The target is dihydrofolate reductase from Eubacteriales.

Target sequence: MNLIVAVDKNWAIGKDNKLLVSIPDDMKFFRETTSGKVVVMGRKTLESFPNGKPLKNRVNIVLTRDENYQVKDAIVVHSKEELDKELAKYNSDDIFVIGGESIYRMLLDDCSTAFVTYIDYAYDADTFFPNLDEKPEWKLAEESEEQTYYDIEFYFRTYTK

Starting minibinder sequence: RPRTPEERRLLRQEFHEFWQNPDPEIKEAYLQLYEADDEEHKALKALIDAGAEEAIREMQRQR

All structures and binding effects described here are computed predictions rather than measurements.

## Candidate 1: position 31

With binder leucine 31 changed to phenylalanine, predicted affinity is about maintained. On helix 2, leucine only grazes target Ser48 and Pro50, whereas the ring rests against Pro50. Contacts elsewhere shift without net benefit, and the starting design remains the current lead.

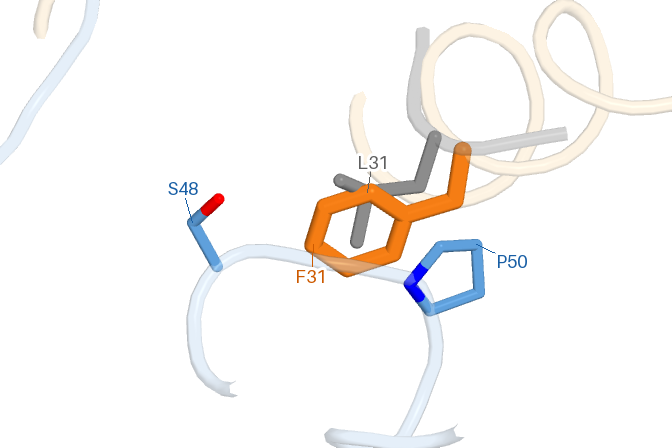
Leucine 31 to phenylalanine near target Ser48 and Pro50, with the old side chain gray, the new one orange and target residues blue. In every panel, a dashed line is a polar contact in that particular model; some don't hold up in repeat predictions, and the text doesn't count them.

## Candidate 2: position 41

Mutating histidine 41 to proline is predicted to make the binder far looser than the current lead. Histidine lies against target Pro24 and Lys28, but the variant cannot be placed reliably. Proline lacks a backbone NH and may distort helix 3.

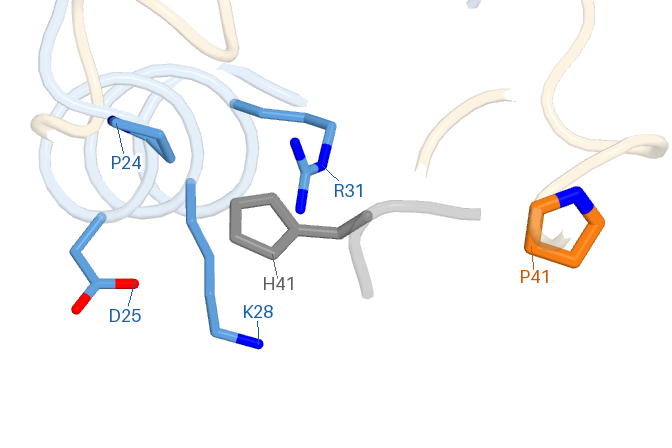
Histidine 41 to proline, overlaid on the lead's pose near target Pro24 and Lys28.

## Candidate 3: positions 31 and 49

Leucine 31 to alanine is evaluated with aspartate 49 to glutamate, and the computed verdict is roughly neutral. Alanine contacts target Pro50. On helix 3, the longer glutamate keeps the hydrogen bonds to target Tyr149 and Tyr150 and adds packing against both. The extra contacts bring no evident advantage, and neither mutation is kept.

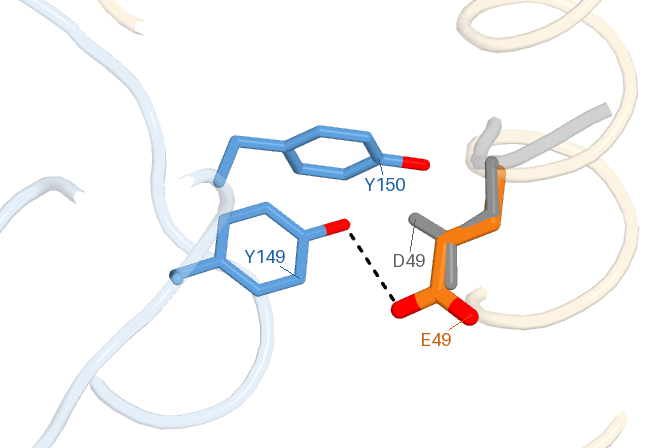
Aspartate 49 to glutamate beside target Tyr149 and Tyr150.

## Candidate 4: positions 35 and 38

In the mutant combining glutamate 35 to tryptophan and aspartate 38 to tyrosine, modelled binding is greatly diminished. Binder Glu35 hydrogen-bonds to the backbone of target Lys56, and binder Asp38 forms a salt bridge with target Lys28. The variant has no dependable binding mode, perhaps because bulky aromatics cannot replace these acids.

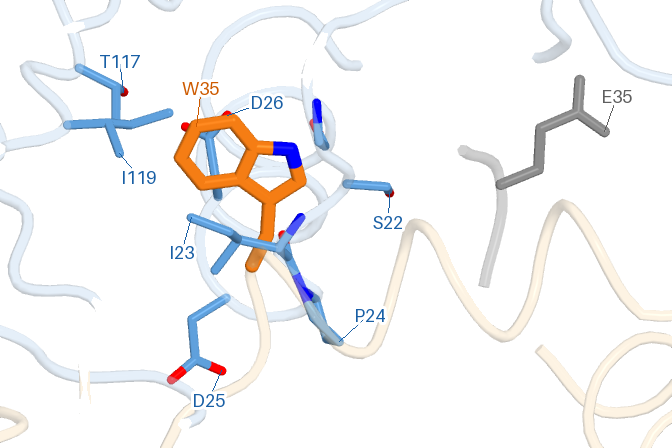
Glutamate 35 to tryptophan, overlaid on the lead's pose, with target residues including Val21, Ser22 and Pro24.

## Candidate 5: position 36

The predicted effect of alanine 36 to isoleucine on binding is strongly negative. This alanine sits in the loop between helices 2 and 3, where its backbone hydrogen-bonds to target Arg31. Placement becomes uncertain with isoleucine, which suggests that the turn cannot accommodate a larger side chain.

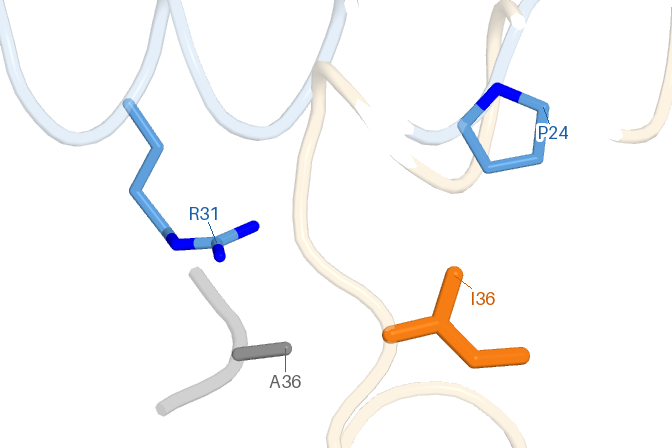
Alanine 36 to isoleucine, overlaid on the lead's pose near target Pro24 and Arg31.

## Candidate 6: positions 11 and 36

With leucine 11 to phenylalanine and alanine 36 to glutamate, predicted recognition of the target is far poorer than in the current lead. Binder Leu11, on helix 1, normally contacts target Tyr150 and Asp151, but no trustworthy complex emerges here. Candidate 5 casts suspicion on the loop mutation, although phenylalanine may contribute.

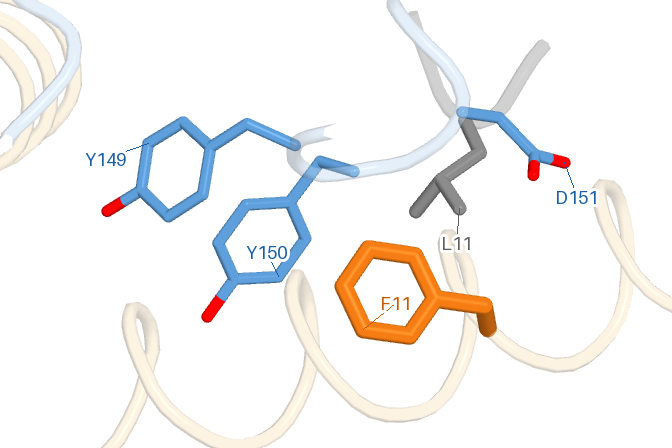
Leucine 11 to phenylalanine, overlaid on the lead's pose near target Tyr149, Tyr150 and Asp151.

## Candidate 7: position 36

When alanine 36 changes to glutamine, predicted affinity decreases sharply. The model no longer settles on an orientation, leaving the loop's bond to target Arg31 unsupported. Polar glutamine fares like hydrophobic isoleucine, so size is a likelier problem than polarity.

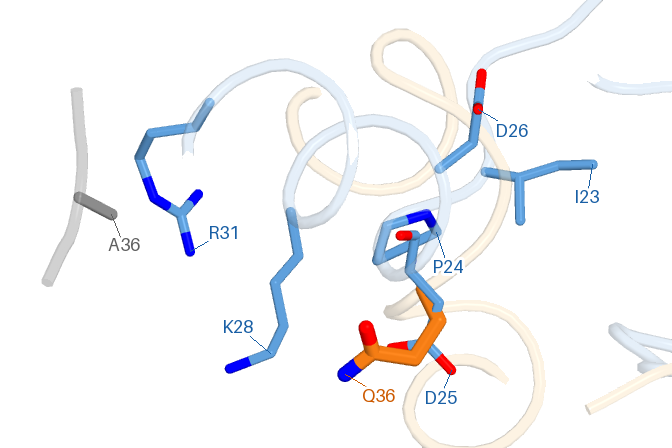
Alanine 36 to glutamine, overlaid on the lead's pose near target Pro24, Lys28 and Arg31.

## Candidate 8: position 33

Leucine 33 to aspartate is expected to give a much looser binder. From helix 2, leucine covers target Pro24 and Met27, while the variant finds no convincing fit. Burying a charge against this nonpolar patch is probably costly.

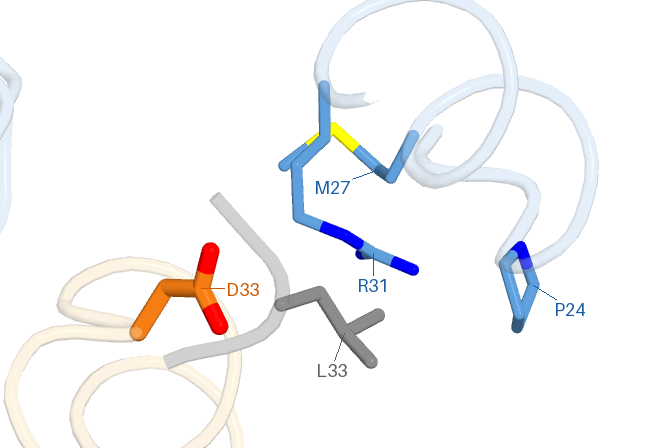
Leucine 33 to aspartate, overlaid on the lead's pose near target Pro24, Met27 and Arg31.

## Candidate 9: position 37

For aspartate 37 to leucine, the computed verdict on binding is highly unfavorable. This loop residue has no consistent partner on the target, so contacts do not explain why the variant docks unreliably. Aspartate often stabilizes turns and the starts of helices, and may do so here.

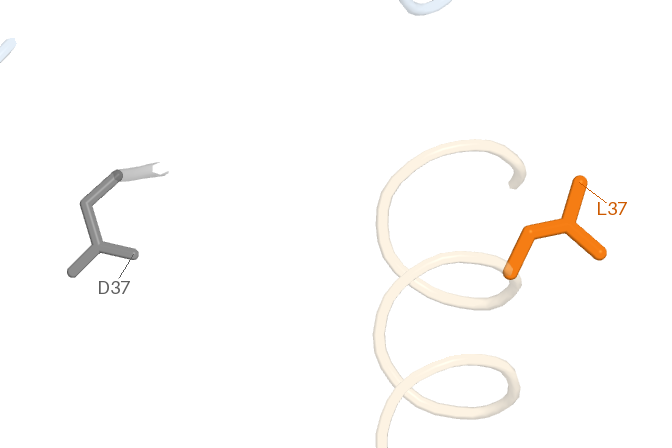
Aspartate 37 to leucine, overlaid on the lead's pose, with no target residue close enough to draw.

## Candidate 10: position 15

In the phenylalanine 15 to tyrosine mutant, predicted binding is enhanced. This helix 1 ring stays against target Tyr149, Tyr150 and Ile152, gives up contact with target Val21 and gains a hydrogen bond to the backbone of target Ser22. The hydroxyl plausibly adds a polar anchor while preserving most of the aromatic fit. This variant becomes the current lead.

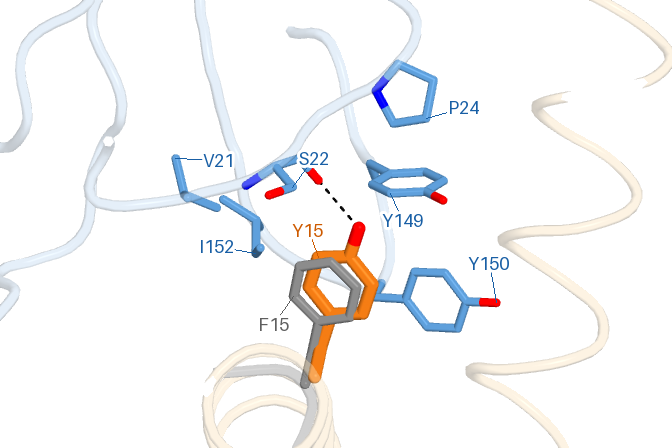
Phenylalanine 15 to tyrosine among target Val21, Ser22, Tyr149, Tyr150 and Ile152.

## Candidate 11: positions 15 and 38

Returning tyrosine 15 to phenylalanine while changing aspartate 38 to asparagine has a strongly negative predicted effect on binding. The variant lacks a well-defined pose, yet differs from the starting design only at position 38, which implicates asparagine. It resembles aspartate in shape but cannot form the salt bridge to target Lys28, so the charge probably matters.

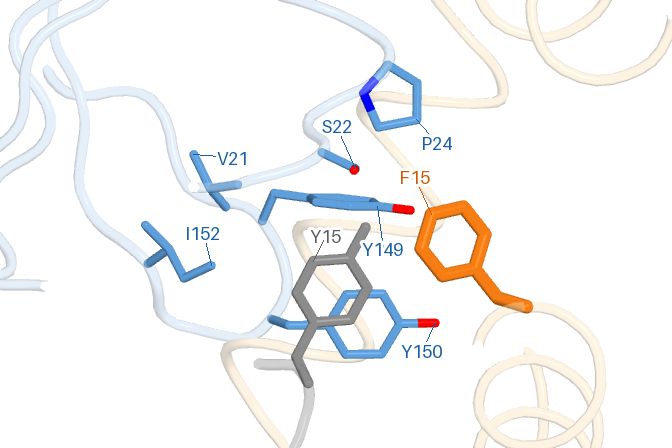
Tyrosine 15 to phenylalanine, overlaid on the lead's pose near target Ser22, Tyr149 and Tyr150.

## Candidate 12: positions 13 and 36

With glutamine 13 to isoleucine and alanine 36 to aspartate, modelled recognition is much poorer than in the current lead. Binder Gln13, on helix 1, only brushes target Tyr121, whereas binder Ala36 bonds to target Arg31. The complex is again uncertain, as with every larger residue tried at 36, though the two mutations are not separated.

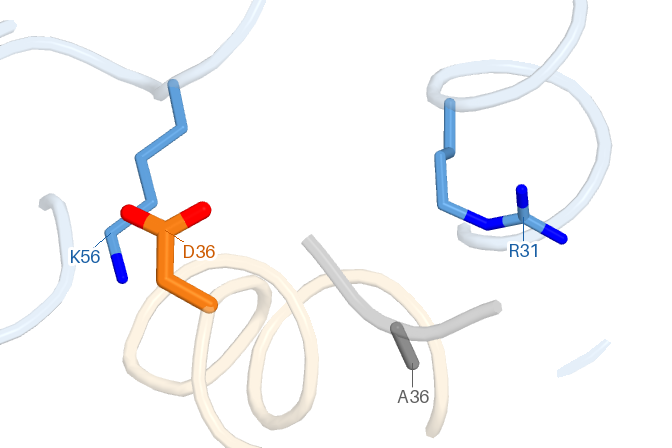
Alanine 36 to aspartate, overlaid on the lead's pose near target Arg31 and Lys56.

## Candidate 13: position 30

On changing tyrosine 30 to histidine, predicted affinity increases. The smaller ring on helix 2 still meets target Ser22 and Met27 and adds a hydrogen bond to Ser22, which may explain the gain. Binder Trp19 also picks up contact with target Val21, and binder Asp49 a hydrogen bond to target Tyr150. His30 joins Tyr15 in the current lead.

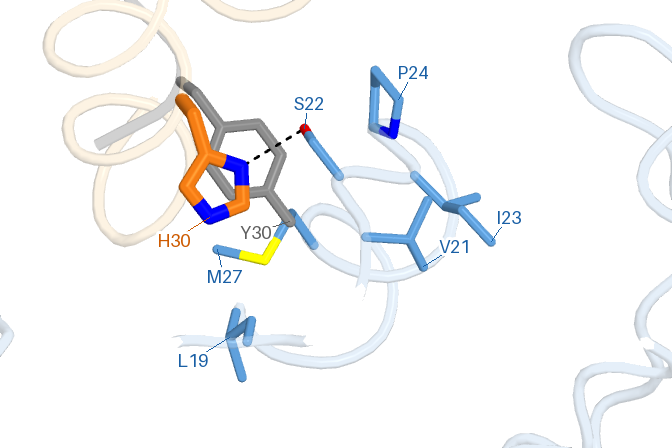
Tyrosine 30 to histidine near target Val21, Ser22 and Met27.

## Candidate 14: positions 30 and 53

Histidine 30 to phenylalanine together with glutamate 53 to aspartate is predicted to give a tighter binder. Phenylalanine still touches target Ser22 but loses the hydrogen bond and the contact with target Met27. On helix 3, aspartate hydrogen-bonds to target Tyr150, which glutamate only skimmed, while binder Asp49 loses its newly gained bond. Binder His16 and Trp19 gain hydrogen bonds to the target backbone at Leu20 and Leu19, respectively. Neither mutation can be credited alone, and both enter the current lead.

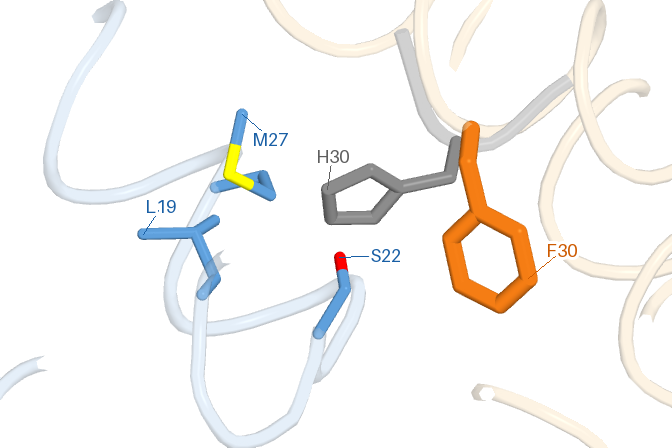
Histidine 30 to phenylalanine near target Leu19, Ser22 and Met27.

## Candidate 15: positions 41 and 52

Histidine 41 to methionine is evaluated with alanine 52 to tyrosine, and the binding prediction is very unfavorable. Methionine keeps contact with target Pro24 but not Lys28, and tyrosine, like alanine, meets target Tyr150. Binder Ile48 and Ile56 lose their contacts with target Pro24 and Tyr150, suggesting that helix 3 sits less snugly. Either mutation could be responsible.

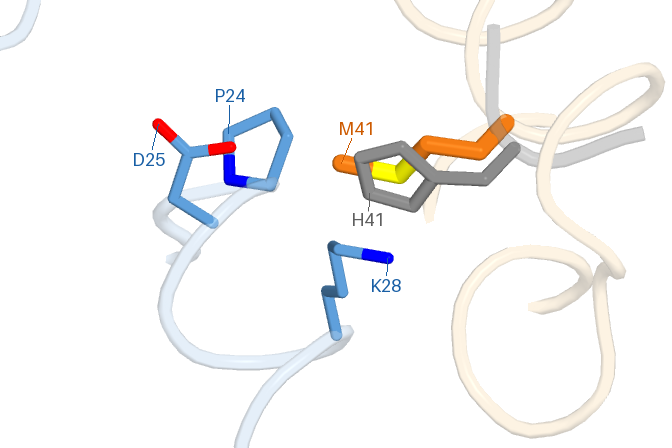
Histidine 41 to methionine near target Pro24, Asp25 and Lys28.

## Candidate 16: position 35

In the glutamate 35 to valine mutant, computed binding is severely diminished. Glutamate, at the end of helix 2, lies along target Leu55 and Lys56 and bonds to the latter's backbone. Valine's side chain cannot make that bond, a possible reason why no credible docking is found.

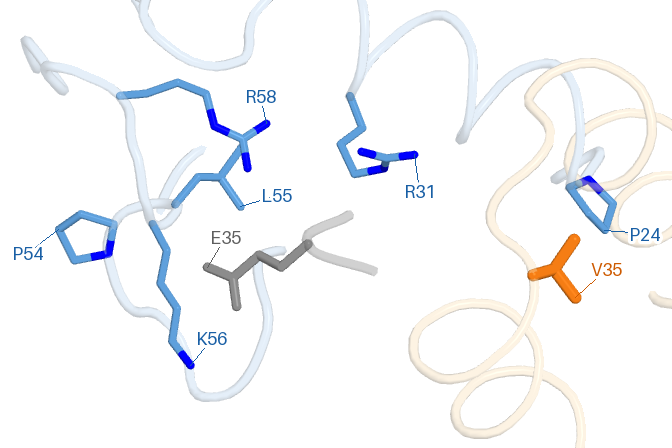
Glutamate 35 to valine, overlaid on the lead's pose near target Leu55, Lys56 and Arg58.

## Candidate 17: positions 31 and 52

The predicted effect of leucine 31 to serine with alanine 52 to arginine is strongly negative. Serine retains contact with target Pro50, and arginine stays against target Tyr150 while adding a hydrogen bond to target Tyr149. However, binder Ile48 leaves target Pro24, and the backbone of binder Asp49 loses its bond to target Tyr150. As in candidate 15, bulk at 52 may displace helix 3, but no variant tests this alone.

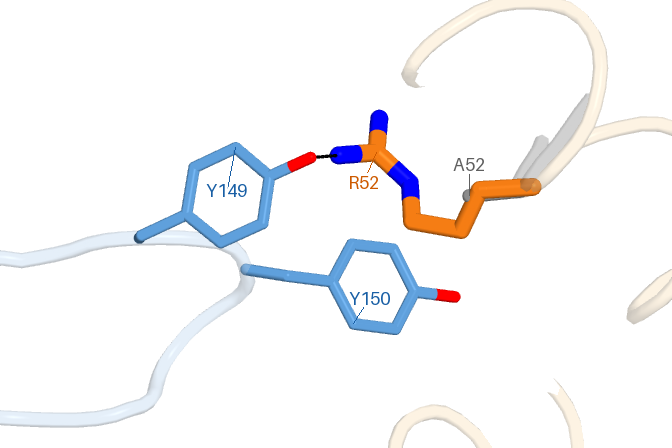
Alanine 52 to arginine beside target Tyr149 and Tyr150.

## The resulting design

Candidate 14 is the best overall and is predicted to bind far better than the starting design. Relative to that design, it carries phenylalanine 15 to tyrosine, tyrosine 30 to phenylalanine and glutamate 53 to aspartate.

Final sequence: RPRTPEERRLLRQEYHEFWQNPDPEIKEAFLQLYEADDEEHKALKALIDAGADEAIREMQRQR

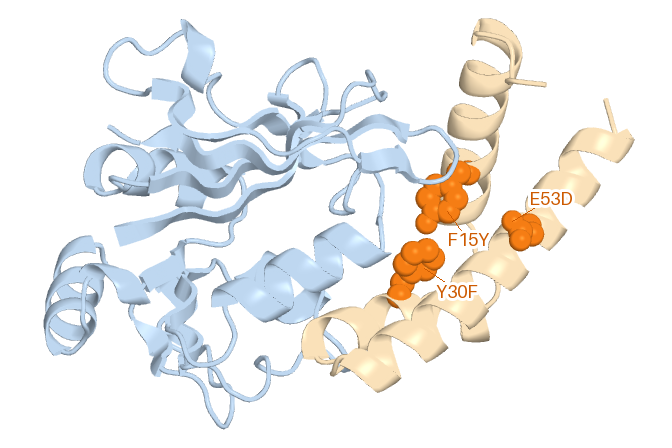
The final complex, with the target pale blue, the binder pale orange and side chains that differ from the start as orange spheres.

## What this target wants

On binder helix 1, the predictions favor tyrosine at 15, combining aromatic packing with a hydrogen bond to the target backbone. On helix 2, they favor hydrophobic Leu33 over target Pro24 and Met27, and glutamate at 35 beside target Lys56. On helix 3, they favor histidine at 41 and acidic residues at 38 and 49, with Asp53 favored in combination with Phe30. Binder Arg12, His16, Trp19 and Tyr34 also carry the modelled interface, although none is varied, while position 31 tolerates some change.

The predictions argue against enlarging binder Ala36, putting a negative charge at 33 or proline at 41, and removing the acids at 35, 37 or 38. Less certainly, they favor keeping position 52 small, so that helix 3 can lie close against target Tyr150.